# Shaping a nanobody against a bacterial relaxase domain

The target is a bacterial relaxase/mobilization nuclease domain-containing protein, and the sequence used here may be just one domain of it. The site combines a helical face, a strand position and several loops, with acidic side chains scattered among them. The binder is a 124-residue nanobody.

Target sequence: MATTKIFSISADDLAALNYIANPDKTDNGRLIITEGCSSDPLQASHDFAEIRKHGTDKSSVLAQHFIVCFKPGEITPERALQLGQEICEHFLKGEYQYFMTCYIDKNHTHLHVVFNKTNCIDGRTF

Starting nanobody: QVQLQESGGGLVQAGDSLRLSCAASGRTFSIAGTGWFRQAPGKEREFVAGIRRHGNNTHYADFVKGRFTISRDNVKNTVYLQMNSLKPEDTAVYYCAAKRRFGLLDRIEEYDYWGQGTQVTVSS

In silico complex, binder last:
Amino acid sequence: MATTKIFSISADDLAALNYIANPDKTDNGRLIITEGCSSDPLQASHDFAEIRKHGTDKSSVLAQHFIVCFKPGEITPERALQLGQEICEHFLKGEYQYFMTCYIDKNHTHLHVVFNKTNCIDGRTF
Amino acid sequence: QVQLQESGGGLVQAGDSLRLSCAASGRTFSIAGTGWFRQAPGKEREFVAGIRRHGNNTHYADFVKGRFTISRDNVKNTVYLQMNSLKPEDTAVYYCAAKRRFGLLDRIEEYDYWGQGTQVTVSS
């Protein structure tokens, strides 16, 4: 059974992006899918900040971090990423930038999604 | 609101090159992607090439791969279509279009804003 968690990122979205893009856990960066931003974490943080400049909200929140955990052997990394894209399409509706990775450490397959707080269409906060 | 203006069309000979430009104005920060479509007389409008505003993603229709290159200048809010080795069958009105939502670049129904088109005519 997959489990999910979501939490806000307020201090350092670049640190979060670097964390989820760890080459040791993402097959040297192979297991990365992005929407509306670069697959390089530094550039992705700039892409997020560009959109936040046009946002309507002064909240200290920068982004959201969404995690899906699978049991060992439950799903392949490639299928997990495909499922993650489907989840994000349903959840974010093509209106938010996101950076998604799949971790393949020895015990569990995880999806990590960091998505921008600011809606690209109208500037509202998530 | 986004407004799109194409330029660079014209009459050329088979084998020639043209560079089309699509200048965007208005709320350009909200553009997720830009595409080129074309419509020959009596045919449906078809996808040619697309490019995302951010990231490293371009997509080309099979019939133009290797001959056409799409590029962008986000400072000028302009997208270009370099068309090389033109053939008479490339004759069409070329339309620039922009989409607000992320998603596939080749889905015509996902494009929200359209330019008025620029004629490209390739004689043999």

All structures and binding changes here come from a structure prediction model's assessment of each variant's interface, not from measurement. Residues are numbered sequentially along each chain, not by an antibody scheme.

At the start, all three binding loops of the nanobody meet the target. In CDR1, F29 rests against target H54. In CDR2, the binder's own H54 lies against target G36 and D47. In CDR3, R100 touches target I121, while R101 forms a salt bridge with target E95 and a hydrogen bond to the backbone of target K93. Binder F102 nestles among target E35, G36, G94, Y96, Q97 and C120.

Each variant is made from the best design so far, the incumbent, and compared with it. Mutations always refer to the binder.

## 1. What does H54→Y do in CDR2?

Predicted binding is stronger. Tyrosine keeps the histidine's contacts with target G36 and D47 and also reaches E50 and I51 on the target's helix, while binder R101 gains contact with target G94. The longer aromatic side chain probably spans loop and helix more fully. This variant becomes the incumbent.

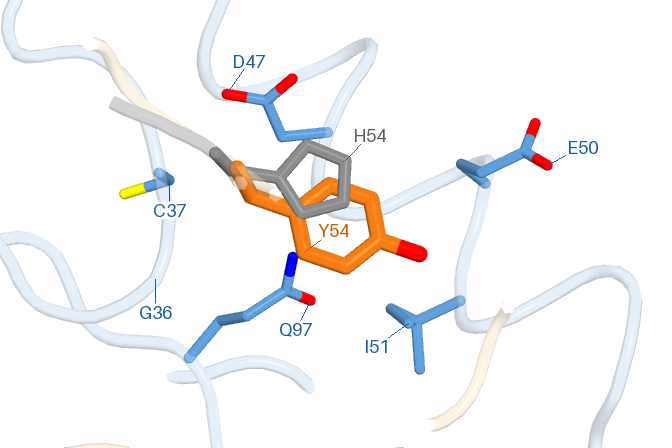
H54→Y near target G36, D47, E50 and I51, with the old side chain gray, the new one orange and target residues blue. Each close-up shows one of several predicted models, with close polar atoms joined by dashes; a bond that most other predictions lack is treated as absent in the text.

## 2. What follows from R101→K and F102→N in CDR3?

The result is a large predicted loss, and the model cannot place the binder reliably. In the incumbent, R101 pairs with target E95, and F102 sits among the target's loops with a backbone hydrogen bond to G94. Lysine keeps the charge, but small, polar asparagine is unlikely to replace the ring's packing. Either mutation could contribute, and neither is kept.

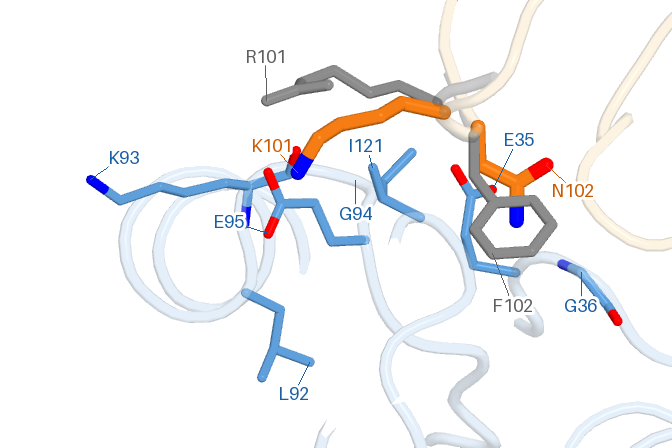
R101→K and F102→N overlaid on the incumbent's pose, near target E35, G36, G94 and E95.

## 3. How does G55→E fare in CDR2?

Predicted binding is about unchanged. Glycine only grazes target C37, S38 and D47, whereas glutamate touches target G36 and hydrogen bonds to its backbone. However, target E35 loses its salt bridge with binder R52 and its hydrogen bond with the backbone of binder G103. The gains and losses may cancel, and the incumbent stays.

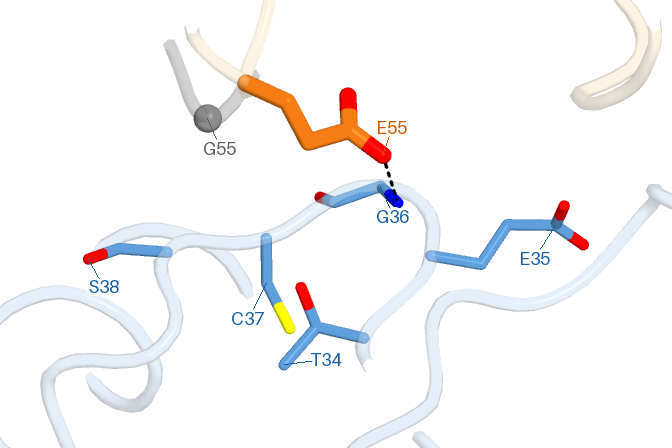
G55→E beside target E35, G36, C37 and S38.

## 4. What happens with F29→A in CDR1?

This mutation is expected to hurt greatly, and no dependable pose emerges. Alanine removes the ring that lay against H54 on the target's helix. As this is the only change, that aromatic contact appears to be an important anchor. F29 is retained.

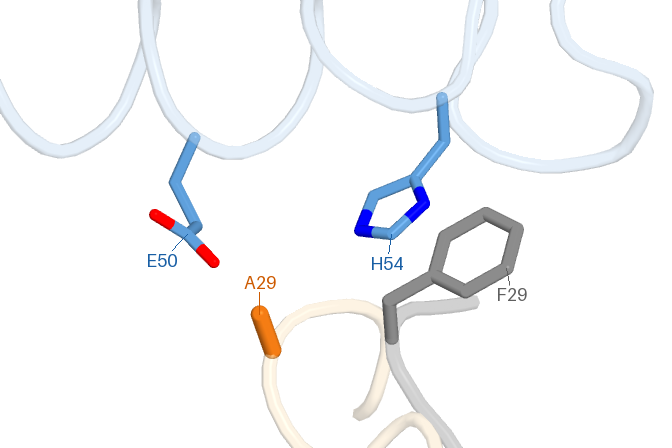
F29→A beside target E50 and H54.

## 5. What do S30→R in CDR1 and E110→D in CDR3 bring?

They bring a predicted gain. Serine scarcely reaches target C120, while the longer arginine donates a hydrogen bond to the backbone of target I121. Binder R101 now touches I121 too. Position 110 has no steady target contact before or after, so R30 is the likelier contributor, though it is not tested alone. Both mutations are carried forward.

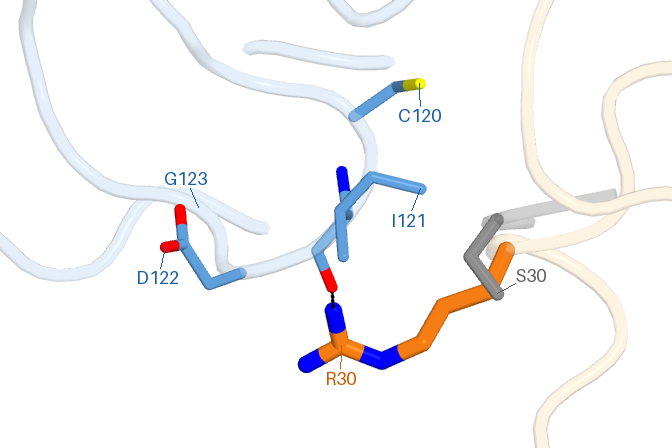
S30→R beside target C120, I121, D122 and G123.

## 6. What if F29→W and Y54→W put tryptophan in two loops?

Predicted binding is much weaker, and the binder's placement becomes uncertain. The incumbent sets F29 against target H54, and Y54 against target G36, D47, E50 and I51. A bulkier double ring may fit poorly at one or both spots, but the pair cannot show which. The incumbent stands.

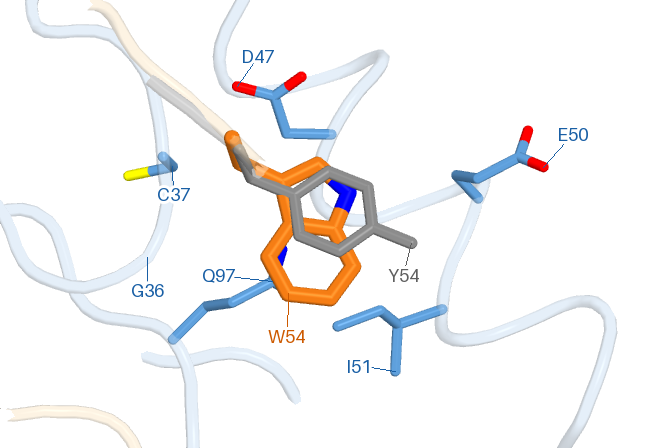
Y54→W overlaid on the incumbent's pose, near target G36, D47, E50 and I51.

## 7. How do Y54→L and F102→Y work together?

The predicted effect is strongly negative, with no trustworthy pose to inspect. Leucine may fall short of the target helix that Y54 reaches. Tyrosine at 102 adds a hydroxyl to a closely surrounded ring, where it might lack room or a hydrogen-bond partner. Both explanations are inferences, and both mutations are dropped.

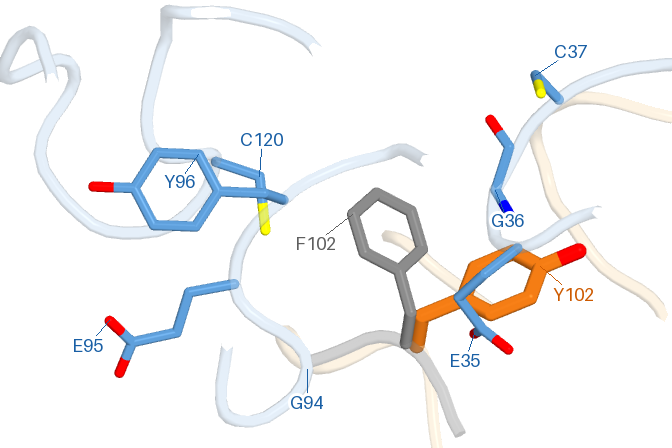
F102→Y overlaid on the incumbent's pose, among target E35, G36, G94, Y96 and C120.

## 8. What comes of R100→Q and F102→G in CDR3?

The pair is expected to hurt badly, and the model settles on no clear complex. Glycine removes the whole F102 side chain and makes the loop more flexible, while glutamine shortens the residue that lay against target I121. Losing the ring is a plausible cause, although R100→Q may share the blame. Neither is adopted.

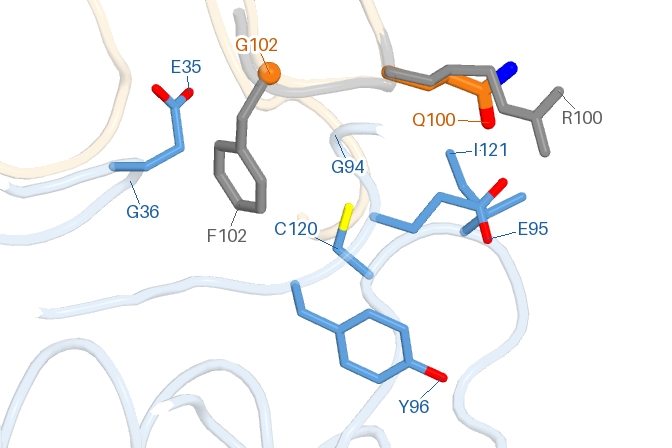
R100→Q and F102→G overlaid on the incumbent's pose, near target G94, Y96, C120 and I121.

## 9. What is the effect of R53→W in CDR2?

Predicted binding is weaker. Neither arginine nor tryptophan makes a steady contact with the target here, so the contacts do not explain the result. Removing a positive charge near an acidic surface, or altering the loop's shape, might matter. R53 stays.

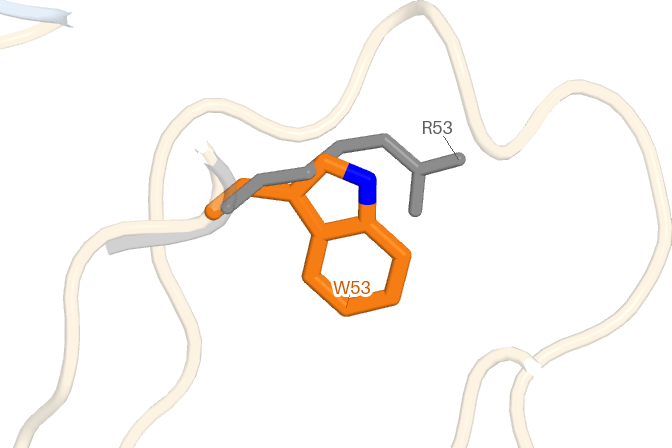
R53→W, with no target residue close enough to be drawn.

## 10. Where do F29→Y and R101→G lead?

They lead to a large predicted loss and an unresolved binding position. Glycine cannot supply the R101 salt bridge to target E95 or its side-chain packing near target G94 and I121. Tyrosine keeps a ring at 29 but adds a polar group, whose separate effect is unknown. The incumbent is unchanged.

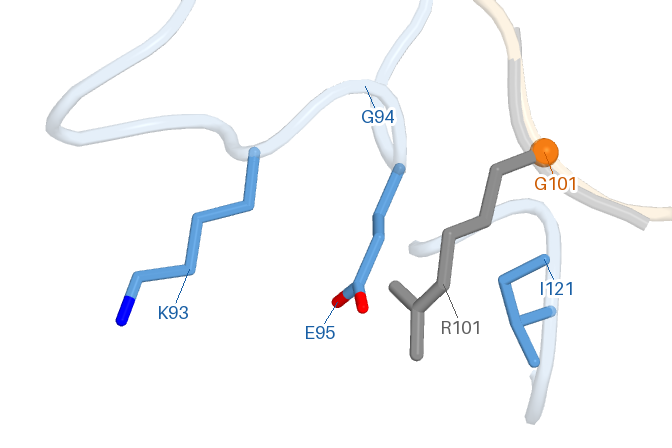
R101→G beside target K93, G94, E95 and I121.

## 11. What if R30→S and Y54→H restore two starting residues?

Predicted binding is far weaker. Serine gives up the hydrogen bond to target I121. Histidine touches target G36, C37 and D47 but no longer reaches E50 or I51. Binder R101 also loses target I121, and the backbone of binder G103 loses its bond to target E35. This supports the joint value of R30 and Y54, which both remain.

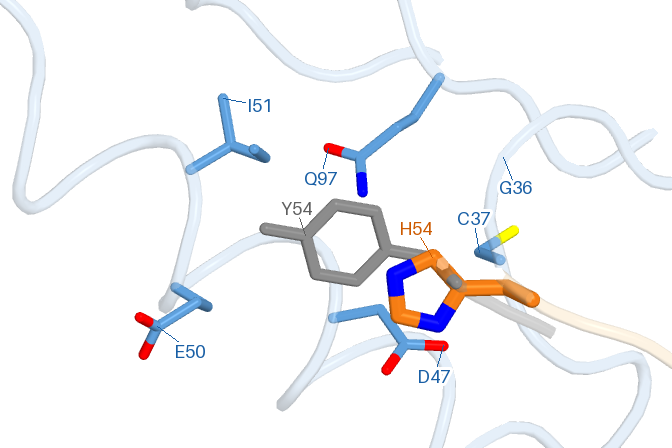
Y54→H near target G36, C37, D47, E50 and I51.

## 12. How does the binder respond to F29→L and F102→I?

The predicted effect is sharply negative, and the binder has no reliable pose. Both replacements are hydrophobic, but they exchange flat rings for branched chains. Hydrophobicity alone therefore seems insufficient against target H54, among the target loops around binder F102, or at both places. Both phenylalanines stay.

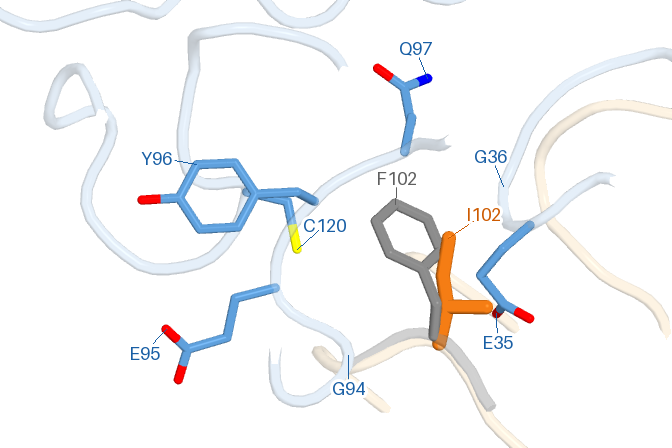
F102→I overlaid on the incumbent's pose, among target E35, G94, Y96, Q97 and C120.

## 13. What results from G55→L with R100→H?

A large loss is predicted, with too uncertain a pose to assign new contacts. Leucine adds bulk where glycine skims target C37, S38 and D47, and may restrict the shape of CDR2. Histidine is shorter than arginine and mostly uncharged, so it may lie less well along target I121. The effects cannot be separated, and the variant is set aside.

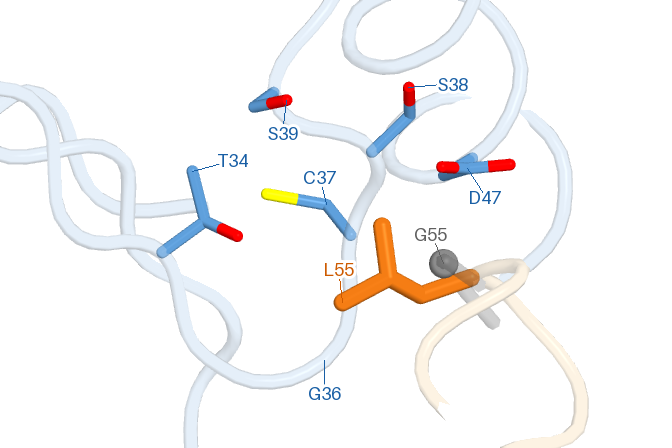
G55→L near target G36, C37, S38 and D47.

## 14. What do R52→K and N56→D do in CDR2?

Together they are expected to help. Lysine preserves the salt bridge that arginine made with target E35, and position 56 has no steady target contact as either residue. The contacts leave the gain unexplained, though a better salt-bridge geometry or loop shape is conceivable. Both mutations enter the incumbent.

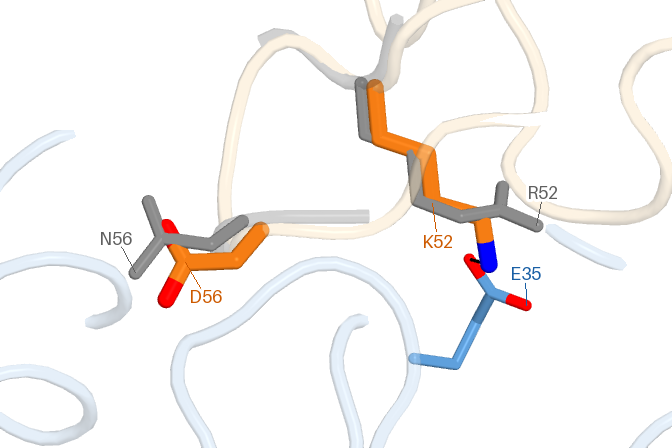
R52→K and N56→D with target E35.

## 15. How do the neighbors Y54→W and G55→S fare?

The predicted effect is negative. Tryptophan retains the tyrosine's target partners and adds C37, while serine loses the glycine's light touch on the target. Wider contact at 54 thus does not ensure a gain, though either mutation may be responsible. That W54 can hold a pose here hints that F29→W contributed to the uncertain placement in variant 6. The incumbent remains.

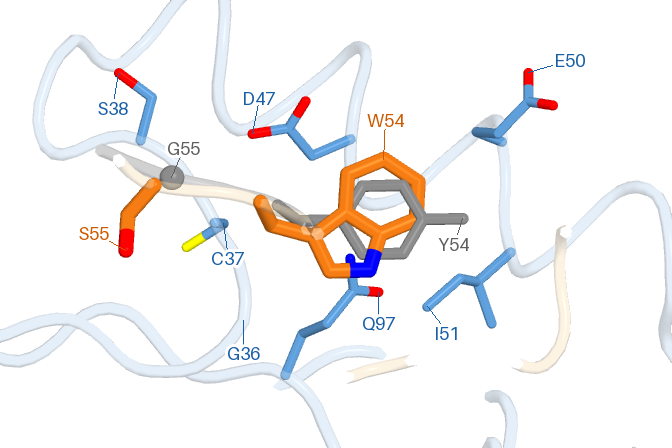
Y54→W and G55→S near target G36, C37, S38, D47, E50 and I51.

## 16. What happens when K52→R accompanies Y54→H?

Predicted binding falls steeply. The pose shifts, and neither restored residue keeps a steady target contact, so the salt bridge from 52 to target E35 and the packing from 54 both vanish. Binder R100 and R101 also lose their packing against target I121 and E95, respectively. Since R52 paired with E35 in earlier designs, the loss of tyrosine is the likelier trigger. K52 and Y54 are kept.

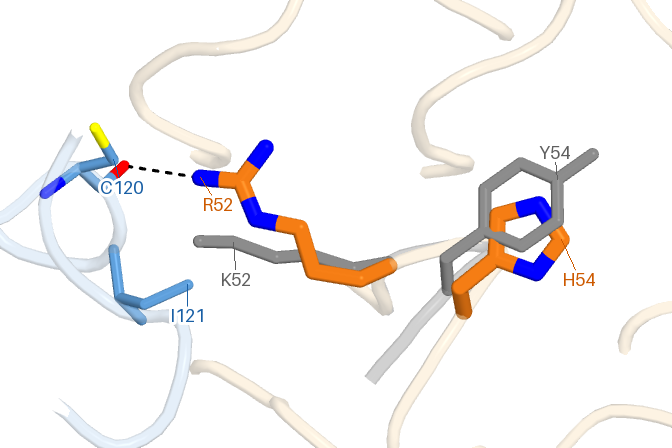
K52→R and Y54→H, with the old binder overlaid on the new pose and target C120 and I121 drawn.

## 17. What does G55→F do on its own?

It produces a large predicted loss. Phenylalanine settles against target S38, which glycine only brushed, but neighboring binder Y54 loses contact with target D47 and E50. The added ring appears to make its contact at the tyrosine's expense. G55 is retained.

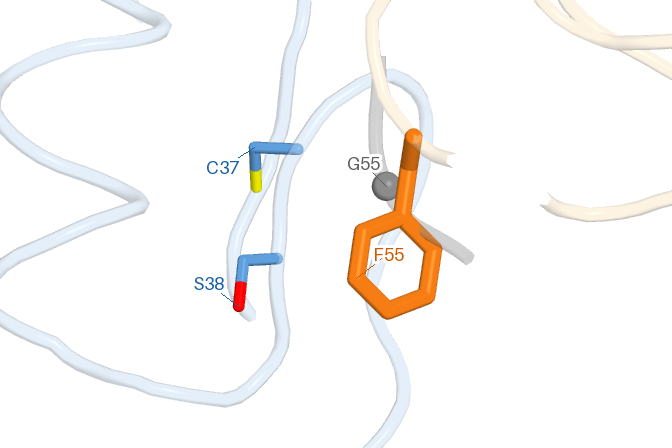
G55→F beside target C37 and S38.

## The resulting design

The best design overall is variant 14, which carries S30→R, R52→K, H54→Y, N56→D and E110→D. Its predicted binding is much stronger than that of the start, and its interface is modelled with confidence.

Final nanobody: QVQLQESGGGLVQAGDSLRLSCAASGRTFRIAGTGWFRQAPGKEREFVAGIKRYGDNTHYADFVKGRFTISRDNVKNTVYLQMNSLKPEDTAVYYCAAKRRFGLLDRIEDYDYWGQGTQVTVSS

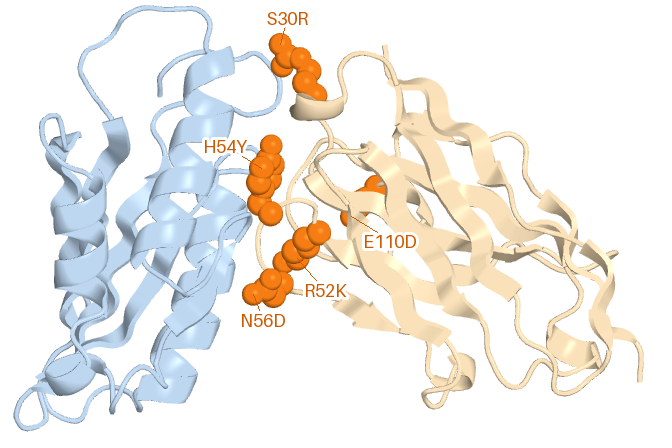
The whole final complex, with the target pale blue, the binder pale orange and the side chains that differ from the start as orange spheres.

## What this target wants from a binder

The predictions favor an aromatic anchor in each binding loop. F29 meets target H54, Y54 stretches from target G36 to D47, E50 and I51, and F102 sits among the target's loops while bonding to the backbone of G94. Single mutations support the choices at 29 and 54. The case for F102 rests on its contacts and on paired mutations, all with large predicted losses.

Around these rings, the predictions favor long, positively charged side chains. K52 pairs with target E35 and R101 with target E95, while R100 lies against target I121 and R30 bonds to its backbone. The backbone of binder G103 also engages target E35. Binder R53 is preferred over tryptophan despite lacking a steady contact, and D56 and D110 are carried along with no individually demonstrated benefit.

The predictions argue against shrinking the aromatic anchors or returning 54 to histidine, and no variant with a larger ring at these positions brings a gain. They also discourage bulky hydrophobic residues at binder position 55. Glutamate is tolerated there, but nothing tried improves on glycine, which appears to leave Y54 free to lie against the target's helix.